Researcher: A tryptophan on one of the target's helices lies beside an exposed strand edge, and that is the site for this 86-residue minibinder. The target is a GCN5-related N-acetyltransferase from Phyllobacteriaceae.

Target sequence: MSVADDTNKRLQAVVTRLQMEHEPARYPPMPLGQHLALMRVDNIPTHFYRYLYDRVGRDWHWTAALQLSDSELEQRLSSEANDVQVLYLDGAPSGFFELRDEDDSCRLVHFGLMKHAIGRGLSGWFLGCAIRAAWSRSKSRVTVETCTLDHPAALPLYQRAGFMPVERRDESLIPLSEEARRRALYR

Starting binder: GFNFEGYKSLIKPMVAGPLSFLYPEYELISMDIVEKSKDGDEYFVRYRVKLETEDGKTKLVQVDATLQVGNGSIVIFLDMKELKSN

Backbone model:
Amino acid sequence: MSVADDTNKRLQAVVTRLQMEHEPARYPPMPLGQHLALMRVDNIPTHFYRYLYDRVGRDWHWTAALQLSDSELEQRLSSEANDVQVLYLDGAPSGFFELRDEDDSCRLVHFGLMKHAIGRGLSGWFLGCAIRAAWSRSKSRVTVETCTLDHPAALPLYQRAGFMPVERRDESLIPLSEEARRRALYR
Amino acid sequence: GFNFEGYKSLIKPMVAGPLSFLYPEYELISMDIVEKSKDGDEYFVRYRVKLETEDGKTKLVQVDATLQVGNGSIVIFLDMKELKSN
Repeated sequence: MSVADDTNKRLQAVVTRLQMEHEPARYPPMPLGQHLALMRVDNIPTHFYRYLYDRVGRDWHWTAALQLSDSELEQRLSSEANDVQVLYLDGAPSGFFELRDEDDSCRLVHFGLMKHAIGRGLSGWFLGCAIRAAWSRSKSRVTVETCTLDHPAALPLYQRAGFMPVERRDESLIPLSEEARRRALYR
Repeated sequence: GFNFEGYKSLIKPMVAGPLSFLYPEYELISMDIVEKSKDGDEYFVRYRVKLETEDGKTKLVQVDATLQVGNGSIVIFLDMKELKSN
């Protein structure tokens, strides 16, 4: 059985790079009627990170982090340049974001809610949390990329939060087969 | 004023749950408040949490919780730090 046949089709995407050059003066208020926890996690276990990554990004074709070896992922996640924060709704994992320091910017590498948490009015507040965390890292800019394979609300959400588009490019990606995805998640 | 004892039944699962996902082979042995304070609308609680595996391996964790209450919501910002492993 050839697993490669399931992954040969390329997907096309337009990637938009956005940036924010000044911290917003105001952040969205706390959501209505919710019990939320946002946990900054030092040294997050790789199996839990892969779970978060898959649950948030599966419908949006996130693949890159699942292709990292355990050693590569551990090195990335243990770096002081990296910050992972996990959102819990009523005690259940419901989203995460990941920040990475670069020379003069802080990159919002990943940001998203799990499917069960979408449509509850959380995304603006949660993005505000990520932006506040990014600016606390003392860089001159915050950056993010999103593409046409992401949730269609993502680009407008970033723009409403104060991100401005600065570049667009075409990319293609090869999705993971179900078998390759299972293999990555259950290492 | 705010009564931390009145919120304890709500806060404890909001801290314990995330720990169980991070450390699925560990059982929560104890979760003690070692510091608490209030500053305006924000409430700070420091938990000392002891976890233990079935075969006796232990993990000690500090969890700093900053609580915001409003709009019928509780929002807890958590900062977790491993202290000393066995």

How do they fit together?

Modeller: The structures and binding effects may be plausible, but all are computed, not measured. The binder's fourth strand pairs with the target's strand from Gln34 to Arg40, placing binder Val75 and Phe77 against that tryptophan, Trp125. The binder's first helix covers target His35, Met39, Phe48 and Tyr88. Each round mutates the template, meaning the best design so far.

Researcher: Tell me if Ile76→Pro compromises binding.

Modeller: Yes, predicted binding is severely compromised. Binder Ile76 sits midway along the pairing strand, making backbone hydrogen bonds with target Leu36 and Leu38. Proline touches target Ala37 and keeps the Leu38 bond, but the Leu36 bond goes, as do the binder's bonds to target Gly33. Proline has no amide hydrogen to donate, which probably explains the broken pairing. The template stays.

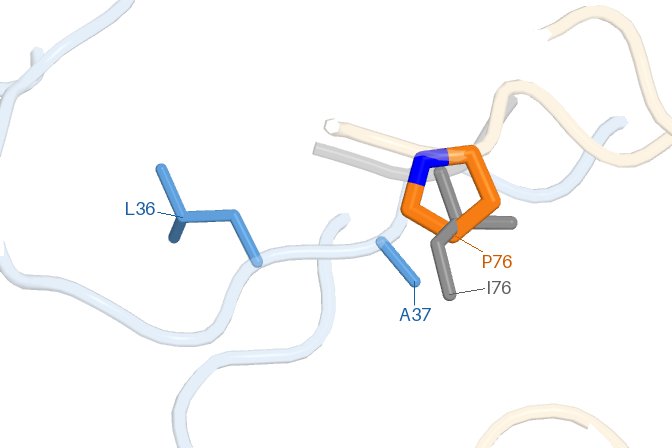
Ile76→Pro beside target Leu36 and Ala37, with the old side chain gray, the new one orange and target residues blue. Here and below, any dashes link polar atoms that lie close in one sampled model; a bond that most other predictions lack is treated as absent in the text.

Researcher: Describe how the Ser73→Leu variant binds compared with the template.

Modeller: It is predicted to bind far more weakly, so serine stays. Near the start of the pairing strand, binder Ser73 hydrogen-bonds to the backbone of target Pro31, Gly33 and Gln34. Leucine offers only a nonpolar contact with target Leu32, and the neighbouring backbone bonds from binder Asn71 to target Gly33 and binder Ile74 to target Gln34 disappear. A small hydroxyl seems to suit this loop.

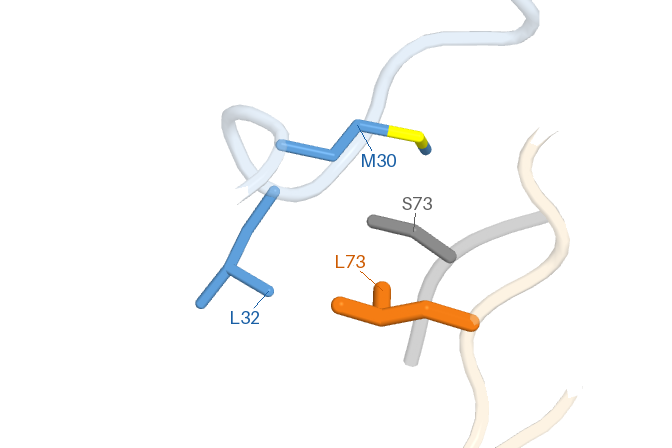
Ser73→Leu near target Met30 and Leu32, with the old binder laid onto the new pose.

Researcher: Give me a call on Phe21→Gln, Asp79→Glu and Met80→Tyr together: keep, cut, or indifferent?

Modeller: Indifferent; modelled binding is flat, and the template is unchanged. On the binder's helix, Gln21 retains phenylalanine's contacts with target Phe48 and Pro93 but loses Tyr88. On its strand, Glu79 preserves the salt bridge to target Arg40. Tyr80 still meets target Met39, adds Val41, and trades a backbone bond with Arg40 for a hydrogen bond to Asp42's backbone. Gains and losses may cancel, or each may be small.

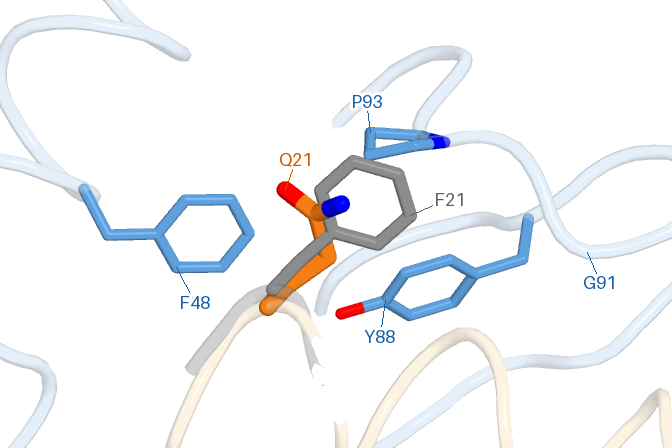
Phe21→Gln with target Phe48, Tyr88, Gly91 and Pro93.

Researcher: Claim: the variant with Leu10→Met, Phe77→Glu and Leu78→Lys is a better binder than the template. Agree or disagree?

Modeller: Disagree; it is predicted to bind far worse and is dropped. It has no reliable placement on the target, so only the old contacts help. Binder Phe77 lay against target Leu38, Trp125 and Cys129, and binder Leu78 against target Met39, while Leu10 on the binder's helix had no consistent partner. Putting charges on those nonpolar surfaces is a likely cause, though no single mutation can be blamed.

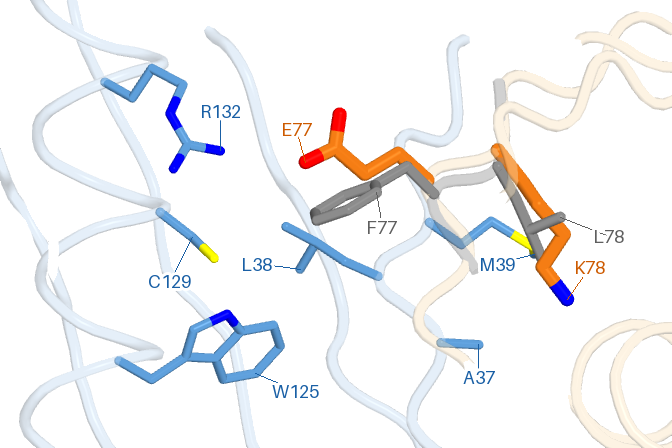
Leu78→Lys and Phe77→Glu with target Ala37, Leu38, Met39, Trp125, Cys129 and Arg132.

Researcher: Is the Met80→Trp variant predicted to be the better binder here?

Modeller: No, predicted comparable, so it is not adopted. Like methionine, binder Trp80 rests on target Met39 and has a hydrogen bond to the backbone of Arg40. The larger ring finds no new partner, suggesting that this end of the strand has room for bulk without rewarding it.

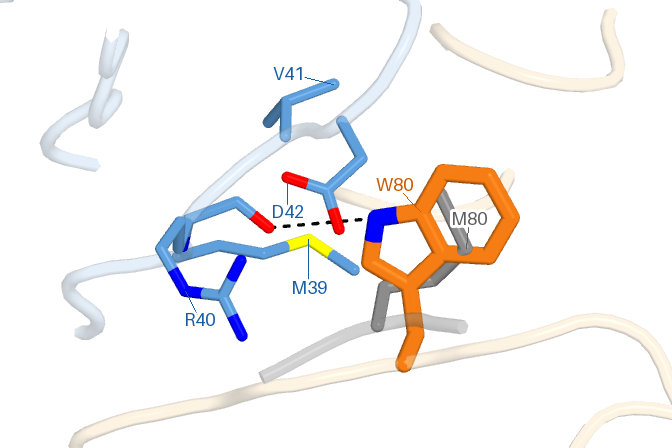
Met80→Trp with target Met39, Arg40, Val41 and Asp42.

Researcher: Choose one label for Leu10→Phe, Val75→Ala and Asp79→Asn together: beneficial, detrimental, or neutral.

Modeller: Detrimental in the prediction, and the template stands. Binder Val75 reached target Met30, Leu36 and Trp125, whereas alanine reaches only Met30. Uncharged Asn79 gives up the salt bridge to target Arg40, and Phe10, like leucine, finds no lasting contact. Thinner nonpolar packing could explain the loss, but this round cannot separate that from the other changes.

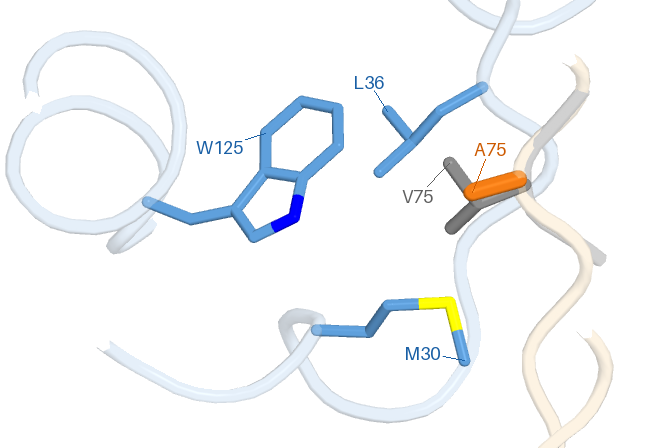
Val75→Ala with target Met30, Leu36 and Trp125.

Researcher: Tell me if Ser73→Tyr compromises binding.

Modeller: Yes, computed binding falls sharply, and the mutation is discarded. Tyrosine leans on target Met30 and makes none of serine's hydrogen bonds to the target backbone. Binder Met14 also leaves target His35 and Leu36. Taken with the leucine result, this suggests that size matters: a hydroxyl at the end of a long ring cannot stand in for serine's.

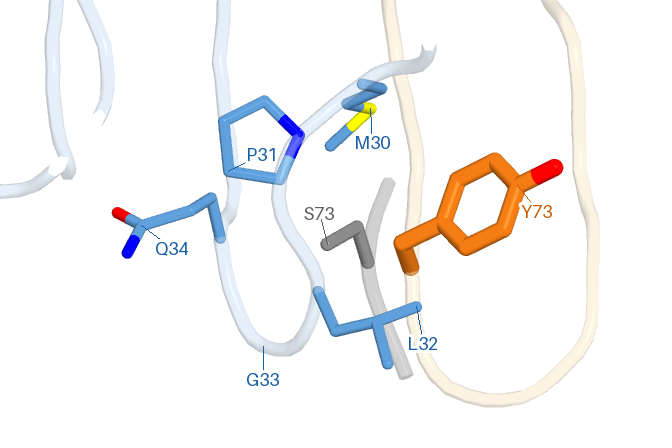
Ser73→Tyr with the target stretch from Met30 to Gln34.

Researcher: How does a variant with Leu10→Tyr, Phe21→Val and Asp79→Ser bind compared with the template?

Modeller: Far more weakly, by prediction, so none is kept. Binder Val21 still meets target Phe48 but falls short of Tyr88 and Pro93. Ser79 loses the salt bridge to target Arg40, and Tyr10 only grazes target His35. A short, branched valine may fill the aromatic patch poorly, although the effect belongs to the whole set.

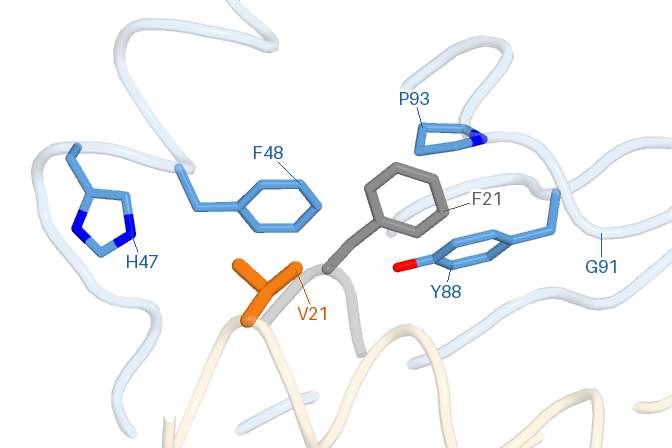
Phe21→Val with target His47, Phe48, Tyr88, Gly91 and Pro93.

Researcher: Your call on Asp79→Gln alone: keep, cut, or indifferent?

Modeller: Indifferent; expected binding is about level, and the template retains aspartate. Binder Gln79 merely brushes target Arg40, so the salt bridge is gone at little cost, perhaps because water competes for such charges. That points toward the other mutations in the rounds containing Asp79→Asn and Asp79→Ser.

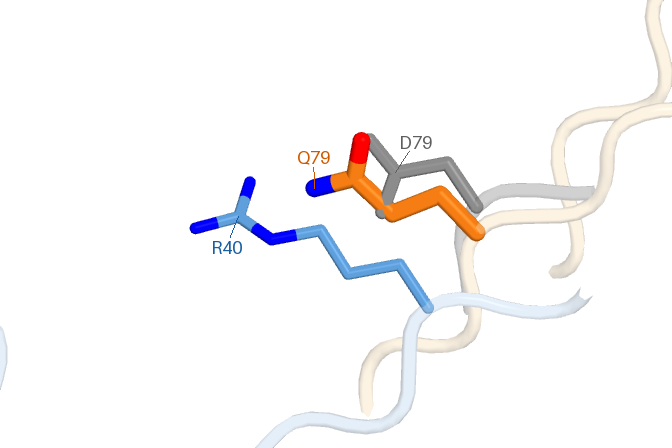
Asp79→Gln with target Arg40.

Researcher: Claim: Gln68→Arg, Asn71→Ile and Phe77→Ala together make a better binder. Agree or disagree?

Modeller: Disagree; modelled binding is much worse, and the set is dropped. Gln68, on the binder's third strand, lay against target Met30. Asn71, in the following loop, hydrogen-bonded to the backbone of target Met30 and Gly33 and touched Leu32. Their replacements hardly reach the target, and Ala77 all but vacates the patch of target Leu38, Trp125 and Cys129. Any of these losses could contribute.

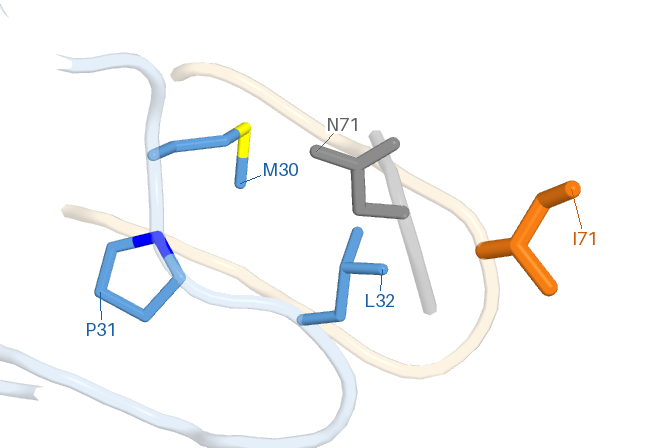
Asn71→Ile with target Met30, Pro31 and Leu32.

Researcher: Is the Leu22→Val variant predicted to be the better binder?

Modeller: Yes, predicted better, and it becomes the template. On the binder's helix, Val22 keeps leucine's contacts with target Val41 and Phe48 and adds Pro45. New hydrogen bonds link the backbone of binder Pro18 to target Tyr88 and that of binder Met80 to target Arg40. Binder Ile76 gains target Ala37, while binder Met14 loses target Leu36. The shorter side chain may let the surfaces settle closer.

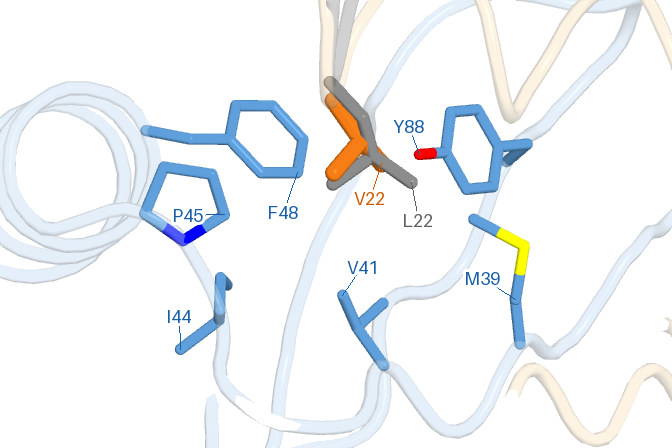
Leu22→Val with target Met39, Val41, Ile44, Pro45, Phe48 and Tyr88.

Researcher: Choose one label for Leu19→Phe, Pro24→Lys and Leu78→His: beneficial, detrimental, or neutral.

Modeller: Strongly detrimental, as computed, so the Val22 template remains. Phe19 on the binder's helix makes fuller contact with target Met39, while Lys24 in the next loop loses proline's faint touch on target His47. Binder His78 still meets Met39, but both it and Met80 lose their backbone pairing with target Arg40. The strand's end appears to loosen, though the responsible mutation is not isolated.

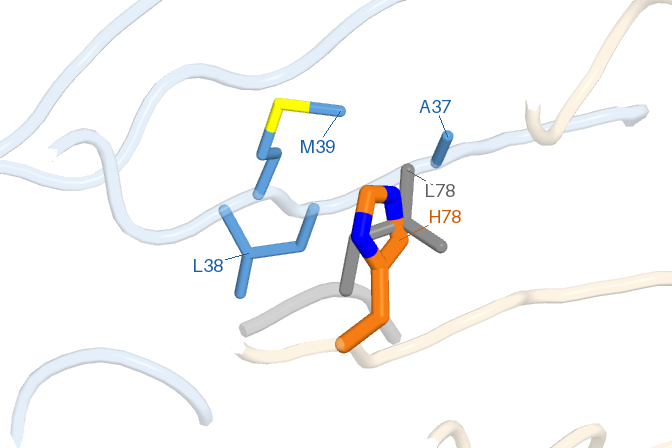
Leu78→His with target Ala37, Leu38 and Met39.

Researcher: Tell me if Asn71→Ser compromises binding.

Modeller: Yes, the predicted loss is large, and asparagine stays. Binder Ser71 only skims target Gly33, without the hydrogen bonds to Met30 and Gly33 or the contact with Leu32. Binder Ser73 also shifts its packing from target Gln34 to Leu32. Polarity alone seems insufficient here; asparagine's reach and amide probably hold the two loops together.

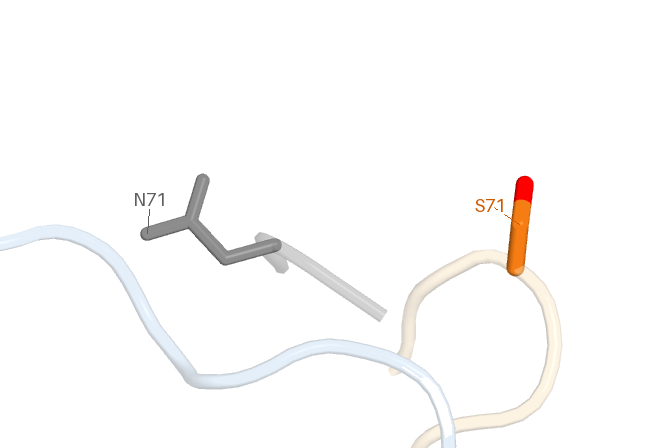
Asn71→Ser, with the old binder laid onto the new pose.

Researcher: Describe how the variant with Phe21→Tyr, Gln68→Tyr and Met80→Pro binds compared with the template.

Modeller: It is predicted to bind more tightly, and all three enter the template. Binder Tyr21 keeps a ring against target Phe48, Tyr88 and Pro93. Tyr68 lies on target Met30, which glutamine scarcely reached in the Val22 template. Pro80 holds target Met39 but gives up Val41 and the bonds to Arg40 and Asp42.

Elsewhere, binder Leu10 and Met14 gain target His35 and Leu36 respectively, and binder Tyr23 hydrogen-bonds to target Asn43, while the Pro45 and Ala37 contacts and the Tyr88 bond that came with Val22 disappear. Aromatic rings sit well against methionine, so Tyr68 may help, but the credit goes to the combination.

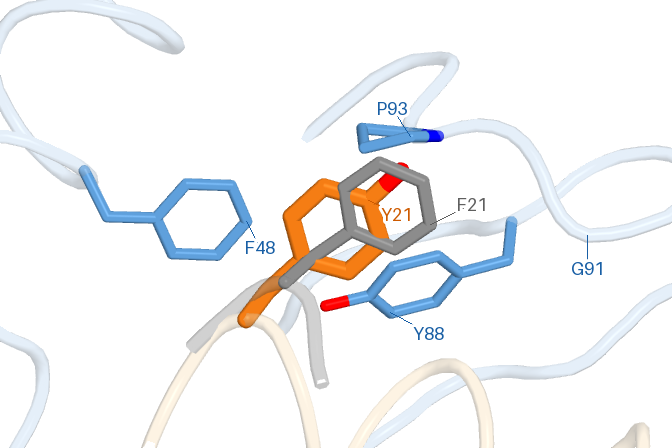
Phe21→Tyr with target Phe48, Tyr88, Gly91 and Pro93.

Researcher: Give me a call on Val69→Ala: keep, cut, or indifferent?

Modeller: Indifferent; predicted binding hardly moves, and valine stays. Either side chain on the binder's third strand makes only glancing contact with target Met30, so there was probably little to lose.

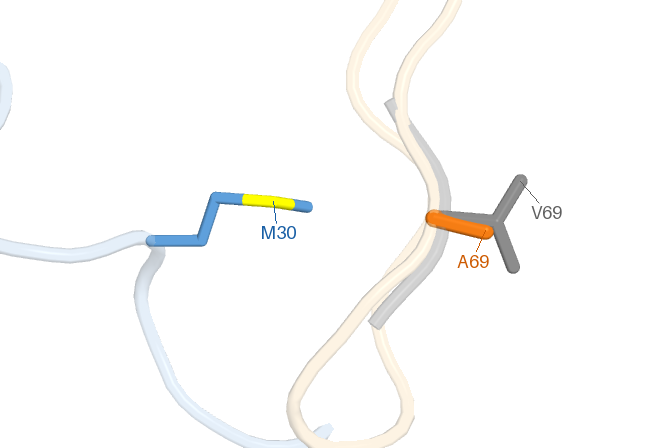
Val69→Ala with target Met30.

Researcher: Which design is best overall?

Modeller: The one carrying Phe21→Tyr, Leu22→Val, Gln68→Tyr and Met80→Pro. It is predicted to bind far better than the start, with a confidently modelled interface.

Its sequence: GFNFEGYKSLIKPMVAGPLSYVYPEYELISMDIVEKSKDGDEYFVRYRVKLETEDGKTKLVQVDATLYVGNGSIVIFLDPKELKSN

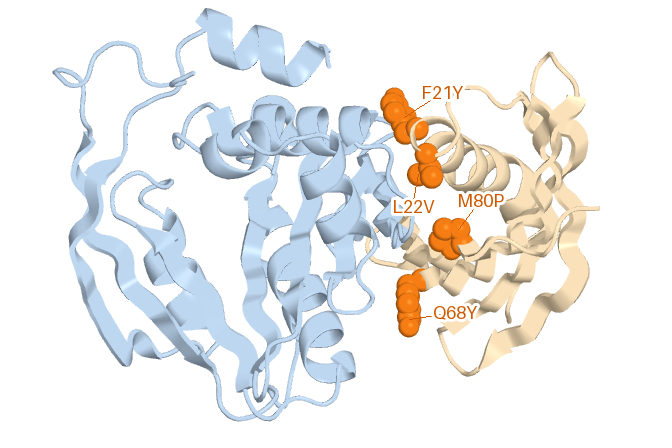
The whole final complex, with the target pale blue, the binder pale orange and side chains that differ from the start as orange spheres.

Researcher: What does this target want from a binder?

Modeller: The predictions favor intact backbone pairing from binder Ile74, Ile76 and Leu78 to the target's strand, with Asn71 and the small Ser73 hydrogen-bonding to the adjoining target loop. They also favor nonpolar side chains at binder positions 75, 77 and 78, facing target Leu36, Trp125, Leu38 and Met39, although that evidence comes from combined mutations.

The best design adds a compact valine at 22 and has aromatic rings at 21, against target Phe48, Tyr88 and Pro93, and at 68, against target Met30. Binder positions 69, 79 and 80 look tolerant, and the salt bridge appears optional. The predictions argue against proline at 76, though it is accepted at 80, against bulk at 73 and against replacing Asn71. Shrinking or charging the strand's nonpolar side chains at 75, 77 and 78 is probably also best avoided.